Designing a nanobody against a Synechococcus PAS fold protein

The target, a PAS fold protein from an unclassified Synechococcus: MENLLSLVVNATDNCIYVKDRDLRFLFVNSAVSRLYEADAESMIGKSDIDFIAPEQSALFNEADRRVIDSGVKECFRFEIEIKGVIYIAEDHKFPVMIDGSRCVAGIGVLTPKAG

The starting nanobody, numbered sequentially along its chain: DVQLVESGGGLVQPGGSLRLSCAASGRTFSKYAMGWFRQAPGKAREFVVAINSLGWTTDAVSLEGRFTISRDNAKNTVYLQINSLRPEDTAVYYCASEEVGDSFFSRDEGEIDYWGQGTLVTVSS

Predicted starting complex, target first:
């Protein structure tokens, strides 16, 4: 019944995610599921390294840790190749308190690079 | 051992744009995270934008994306593009470098390894 939030977060092409203090996914929207080519339910409890190259996952997780440790939102901009497509990415990370634990959430805007 | 020299400062009109350069000499430039700070008269020096050795950038959210950093490792130079200039952007702009491998610029001025002498940007009021 209460599907409004689910409908909204899955209607965007932007990636929406939440990770716990150990940087395991608590939530991913359908855009993340499509980007990582994995079912959203199967991603819960796993981390970026389970789906993308170690070097990229390490940088994503360093950025996640910075936001969790500082409690201050931060935007990260980069180029990334996923499944043969190069994207220009803006990843807006922000802290969120869940059950007394500071977690990190984010919205990733990925635009295919013309070229 | 690393020397940073900023250039490109000057007087500009509100709404204008300006591009600052920071030439680095000494050690291998490509291994450093680079950033820009600024200090307005009577204010503390504040973080503006940074780029790591892999080209990832981060910026102060309060600046609304008006400040863009890029780097040219072949020329050992970083650039700061400032758009939609406002009177409150009047400040001395400092280039900074931090040896952190492929990690992110720390944003803490106490962690910065090398500073330039600064270049003044004045936006007419």
């Amino acid at each position: 019944m209460e599907n409004l939030l689910s409908l909204v977060v899955n209607a965007t092409d932007n990636c929406i995610y939440v990770k716990d203090r150990d940087l395991r996914f608590l939530f991913v929207n359908s855009a993340v599921s499509r980007l990582y080519e994995a079912d959203a339910e199967s991603m819960i409890g796993k981390s970026d390294i389970d789906f993308i190259a170690p070097e990229q996952s390490a940088l994503f997780n360093e950025a996640d840790r910075r936001v969790i440790d500082s409690g201050v939102k931060e935007c990260f901009r980069f180029e990334i190749e996923i499944k043969g497509v190069i994207y220009i990415a803006e990843d807006h990370k922000f802290p969120v308190m869940i059950d007394g634990s500071r977690c990190v959430a984010g919205i990733g805007v990925l635009t295919p690079k013309a070229g | 051992d690393v020397q940073l020299v900023e250039s490109g400062g000057g007087l500009v009109q509100p709404g204008g744009s300006l591009r600052l350069s920071c030439a680095a000499s000494g050690r291998t430039f490509s291994k450093y995270a680079m950033g820009w700070f600024r200090q307005a008269p009577g204010k503390a020096r504040e973080f503006v934008v940074a780029i790591n050795s892999l080209g990832w950038t981060t910026d102060a959210v309060s600046l609304e994306g008006r400040f863009t950093i890029s780097r040219d490792n072949a020329k050992n130079t970083v650039y700061l593009q400032i758009n939609s200039l406002r009177p409150e952007d009047t400040a001395v702009y400092y280039c900074a470098s931090e040896e952190v491998g492929d990690s992110f610029f720390s944003r803490d001025e106490g962690e910065i390894d090398y500073w330039g002498q600064g270049t003044l940007v004045t936006v007419s009021s």

All structures and binding effects here are computer predictions, not measurements.

1. Up, down or flat: how do the binder swaps N52Y and F104V affect binding? Prediction: sharply down. In the starting design, Asn52 in CDR2 only grazes target Leu59, while Phe104 in CDR3 packs against target Leu59, Glu62, Ala63, Arg66 and Phe76. The variant has no reliable pose. Valine may be too small to cover that patch, though the bulky tyrosine could also contribute.

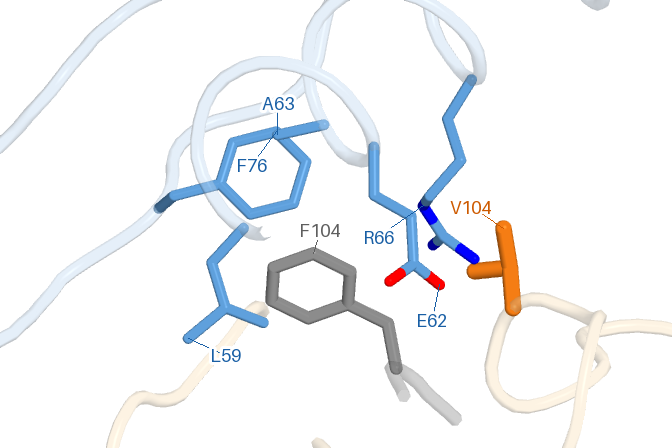
F104V overlaid on the earlier pose, with the old side chain gray, the new one orange, and target Leu59, Glu62, Ala63, Arg66 and Phe76 blue. Here and below, any dashes link polar atoms that lie close in one sampled model; some don't hold up in repeat predictions, and the text doesn't count them.

2. What happens to binding when the binder carries T57G and D59V? Prediction: it probably deteriorates greatly. These CDR2 positions both meet Arg77 on a target strand, Thr57 through a backbone hydrogen bond and Asp59 through a salt bridge. No convincing complex emerges, perhaps because glycine loosens the backbone while valine leaves the arginine without a charged partner.

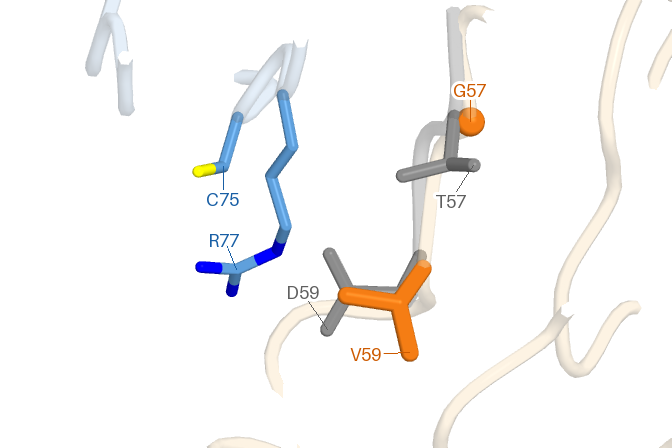
T57G and D59V overlaid on the earlier pose, beside target Cys75 and Arg77.

3. Would the variant with F104Y and F105N bind better or worse than the best design so far? Prediction: far worse, with its placement uncertain. Tyrosine adds a hydroxyl to the closely packed binder ring at 104, where a polar group may fit poorly. Binder Phe105 hydrogen-bonds to target Arg66 through its backbone, which asparagine could also do, so that contact offers no explanation.

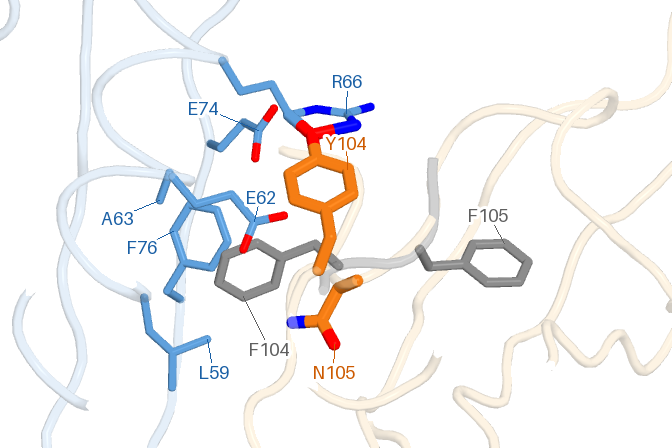
F104Y and F105N near target Glu62, Arg66 and Phe76.

4. Is binding up, down or flat with D59V and R107S? Prediction: far down. Binder Asp59 forms a salt bridge with target Arg77, and Arg107 in CDR3 forms another with target Glu74. The variant finds no dependable pose. Losing both charge pairs plausibly outweighs any relief from removing binder Arg107's positive charge near target Arg66.

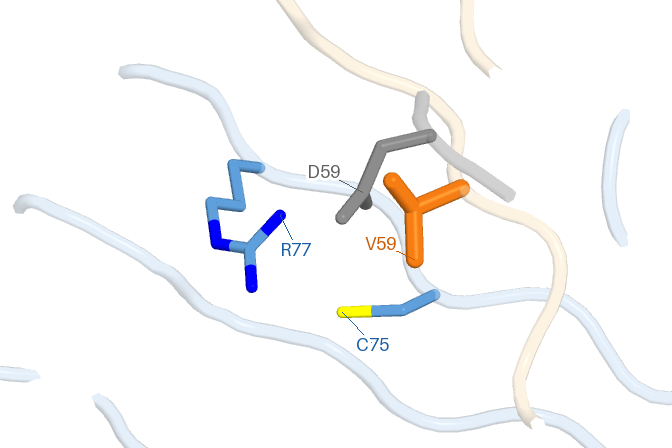
D59V beside target Cys75 and Arg77.

5. What do N52V and T58V do to binding? Prediction: it probably weakens severely. Thr58 in CDR2 packs on target Glu74 and Phe76, and hydrogen-bonds to Glu74 and the Cys75 backbone. Valine has a similar shape but no hydroxyl. Binder Asn52 has little target contact to lose, though it might support its own loop. With no settled pose, either swap could be responsible.

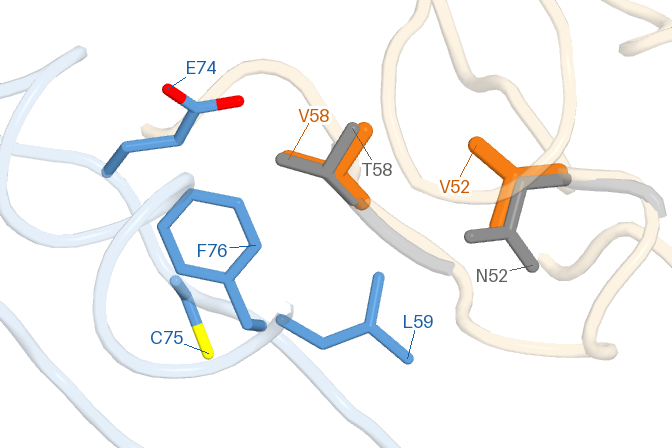
T58V and N52V overlaid on the earlier pose, near target Leu59, Glu74, Cys75 and Phe76.

6. Would N52R with T57S bind better or worse than the best design so far? Prediction: much worse, without a trustworthy pose. Serine could keep binder Thr57's backbone bond to target Arg77, while arginine puts a long, charged chain at the barely engaged position 52. Every variant replacing binder Asn52 has fared badly, hinting at a structural role, although none changes it alone.

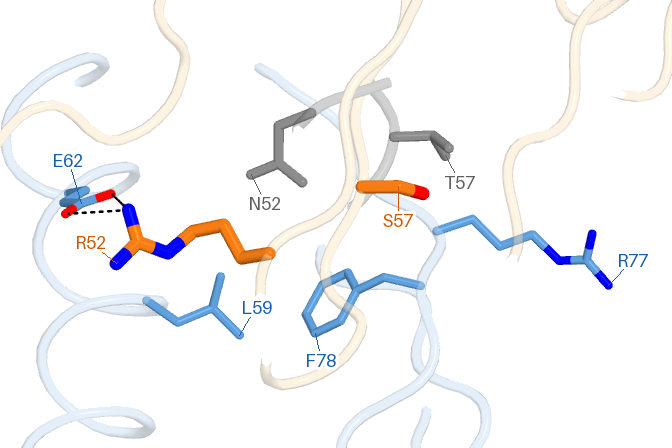
T57S and N52R near target Leu59, Glu62, Arg77 and Phe78.

7. Do L54D and W56R send binding up, down or leave it flat? Prediction: steeply down. In CDR2, Leu54 brushes target Leu59, and Trp56 lies against target Leu59, Phe60 and Phe78. The variant cannot be placed with confidence. Charged side chains probably suit this oily patch poorly, since it offers little in return for the water they would shed.

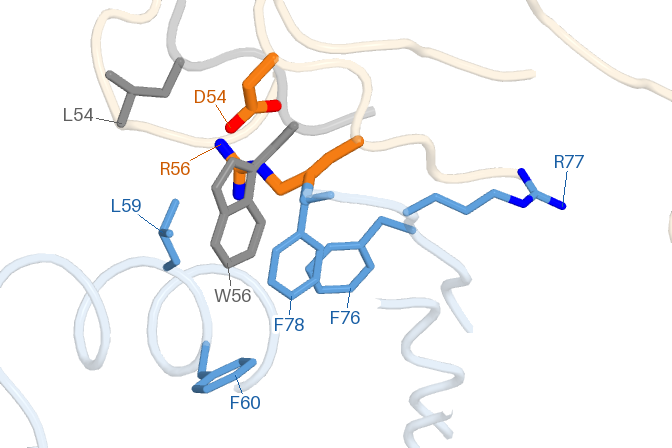
W56R and L54D near target Leu59, Phe60 and Phe78.

8. What happens to binding with W56F and R107L? Prediction: it probably falls a long way, and the pose is unresolved. Phenylalanine keeps binder position 56 aromatic but offers less surface to target Leu59, Phe60 and Phe78. Leucine cannot reproduce binder Arg107's salt bridge to target Glu74. Either loss could matter.

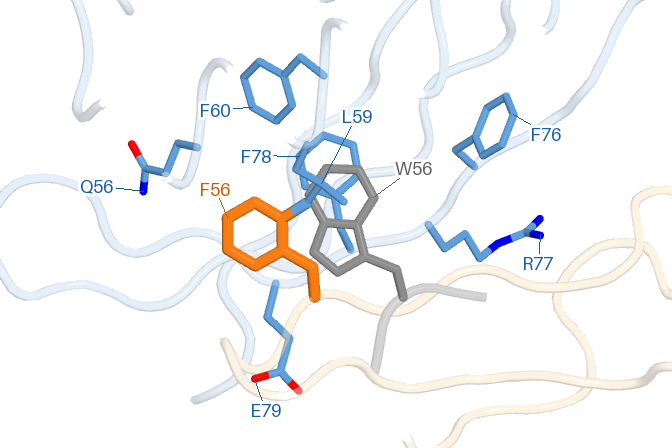
W56F near target Leu59, Phe60 and Phe78.

9. Would T58V with F105I bind better or worse than the best design so far? Prediction: better, so both swaps are carried forward. Binder Val58 gives up threonine's hydrogen bonds but still packs on target Glu74 and Phe76. Binder Ile105 loses the backbone bond to target Arg66 and makes no steady contact. Binder Trp56 now reaches target Phe76, while binder Phe104 stops packing on target Leu59, Glu62 and Ala63. A nonpolar valine may suit the Phe76 ring, but these contacts do not clearly explain the gain. The result does cast more suspicion on N52V in variant 5.

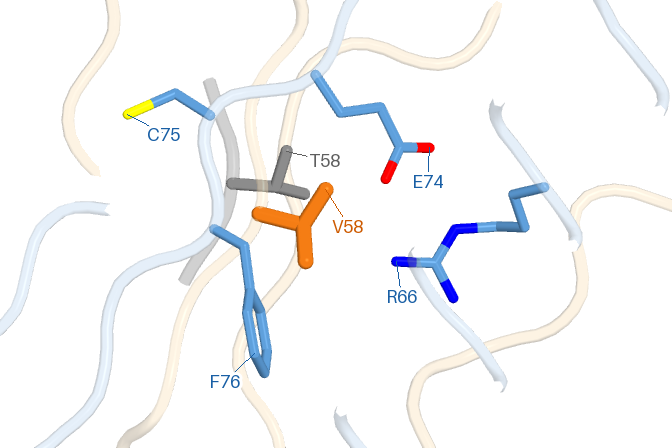
T58V among target Arg66, Glu74, Cys75 and Phe76.

10. Up, down or flat: what is the effect of T57Y and D102E? Prediction: down. Binder Tyr57 keeps the backbone bond to target Arg77 and adds packing against it. Glu102 in CDR3, like the aspartate before it, hardly touches target Leu59. Elsewhere, binder Leu54, Ile105 and Arg107 gain contacts, while binder Trp56 leaves target Phe76 and framework Val61 leaves target Cys75. This mixed exchange gives no clear cause.

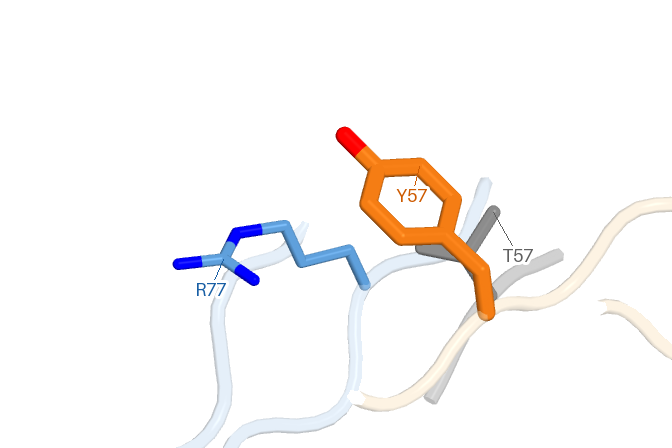
T57Y beside target Arg77.

11. How does binding respond to T57D and D102F? Prediction: it probably deteriorates sharply, leaving no credible pose. Aspartate replaces binder Thr57 with a negative charge near target Arg77, but it may be too short to pair well. Phenylalanine replaces the peripheral binder Asp102 with a large nonpolar ring that could disturb CDR3. The two effects cannot be separated.

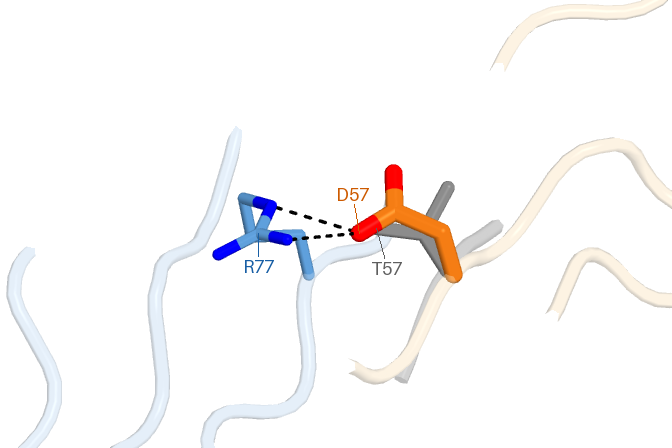
T57D beside target Arg77.

12. Would W56I with D102W bind better or worse than the best design so far? Prediction: far worse, with no clear docking position. Binder Trp56 spans target Leu59, Phe60, Phe76 and Phe78, an area that isoleucine is probably too small to cover. Tryptophan also adds bulk at binder position 102, which only skims target Leu59 and where no replacement has accompanied a gain.

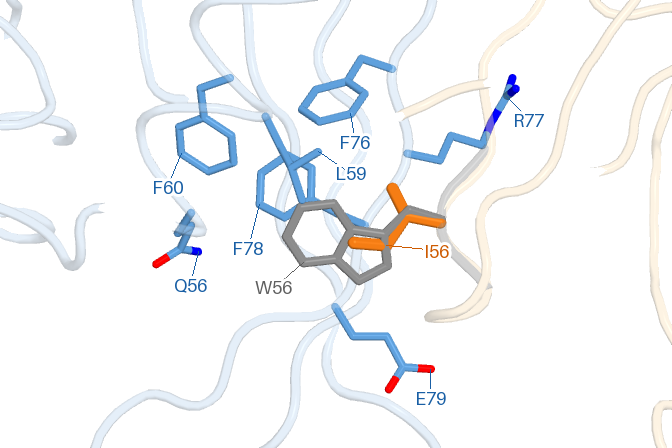
W56I overlaid on the earlier pose, near target Leu59, Phe60, Phe76 and Phe78.

13. Is binding up, down or flat with T57P and F104I? Prediction: heavily down, and no firm pose appears. Proline lacks the amide hydrogen used in strand pairing, so it may disrupt the backbone link from binder position 57 to target Arg77. Isoleucine removes the ring that binder Phe104 sets against target Phe76.

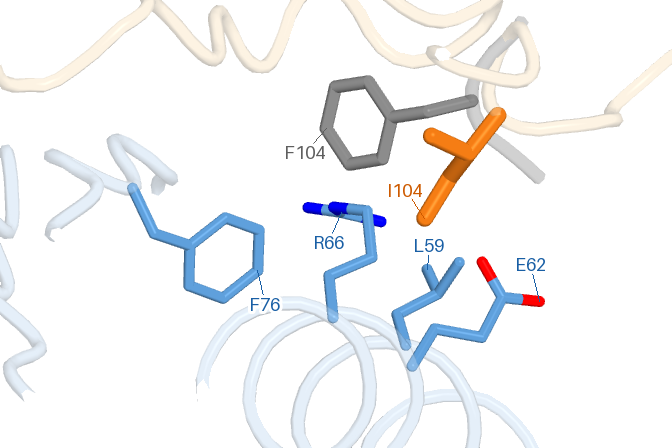
F104I overlaid on the earlier pose, near target Leu59, Glu62, Arg66 and Phe76.

14. What happens to binding when the binder carries T57E and D59S? Prediction: it probably improves, and this becomes the best design so far. Binder Glu57 keeps the backbone bond to target Arg77 and adds packing and a salt bridge. Binder Ser59 gives up aspartate's bridge to that arginine but retains a backbone bond with target Cys75. The charge pair thus moves to a longer side chain that may fit Arg77 better, although neither swap is tried alone. Binder Val58 and Ile105 also engage target Arg66, and binder Phe104 packs on target Glu62 again, while binder Trp56 loses target Phe76.

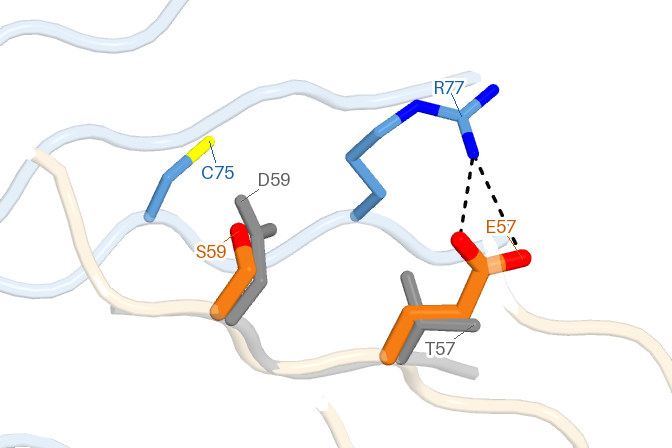
T57E and D59S beside target Cys75 and Arg77.

15. Would S103A with I105T bind better or worse than the best design so far? Prediction: worse. In CDR3, Ala103 loses serine's hydrogen bond to target Glu62 and scarcely touches it. Binder Thr105 preserves the backbone bond to target Arg66, but binder Arg107 stops packing on target Glu74. The missing hydroxyl at 103 or the added polarity at 105 could contribute.

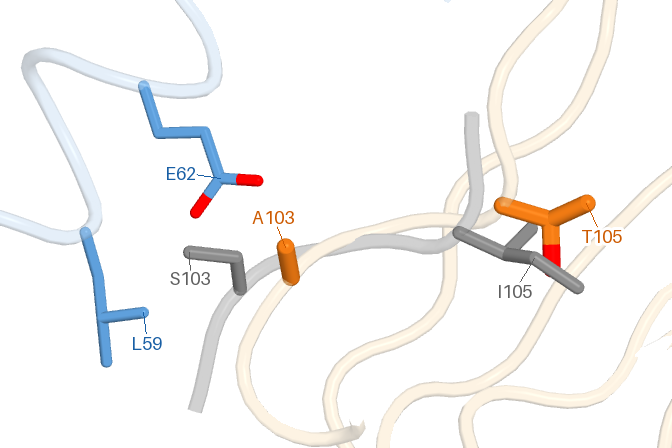
I105T and S103A near target Leu59 and Glu62.

16. Up, down or flat: how do L54F and S103A affect binding? Prediction: about flat, so neither swap is kept. Binder Phe54 packs on target Leu59, which leucine only brushed, and binder Ala103 trades the hydrogen bond to target Glu62 for packing. Binder Phe104 shifts from target Glu62 to Arg66, which binder Val58 leaves. The serine's bond appears dispensable here, perhaps because new packing compensates.

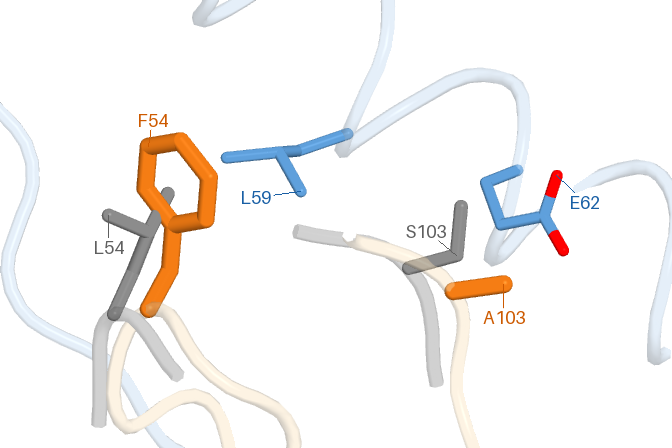
S103A and L54F near target Leu59 and Glu62.

The best design overall is variant 14, which carries T57E, T58V, D59S and F105I. It has a confidently modelled interface and is predicted to bind far better than the start.

Its sequence is: DVQLVESGGGLVQPGGSLRLSCAASGRTFSKYAMGWFRQAPGKAREFVVAINSLGWEVSAVSLEGRFTISRDNAKNTVYLQINSLRPEDTAVYYCASEEVGDSFISRDEGEIDYWGQGTLVTVSS

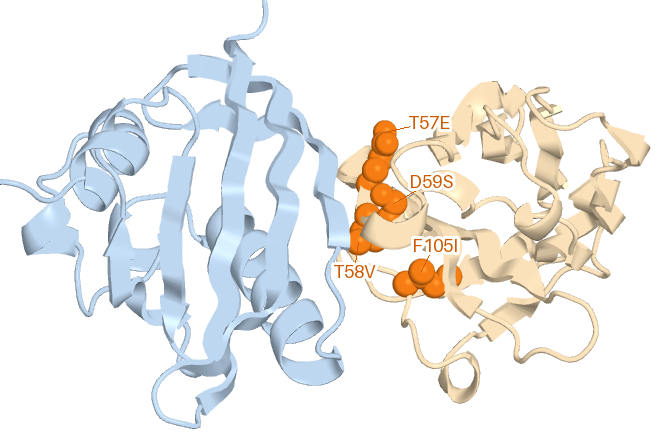
The final complex, with the target pale blue, the binder pale orange and side chains that differ from the start as orange spheres.

The predictions favor a binder that pairs its backbone with target Lys73, Cys75 and Arg77, using positions 61, 59 and 57. Along this stretch they favor glutamate at 57 for target Arg77, together with a small serine at 59, and valine at 58 against target Phe76. On the nonpolar surface, they favor tryptophan at binder position 56 over target Leu59, Phe60, Phe78 and Ile80, and phenylalanine at 104 against target Glu62, Ala63 and Phe76. Binder Arg107 supplies the positive partner for target Glu74, Ser103 offers a hydroxyl to target Glu62, and the nonpolar Ile105 meets target Arg66 through its backbone.

The predictions disfavor shrinking the binder's rings at 56 and 104, charging the pair at 54 and 56, putting glycine or proline at 57, leaving target Arg77 or Glu74 without a charged partner, and replacing binder Asn52 or Asp102. Because every swap came with another, these preferences for single positions remain inferences.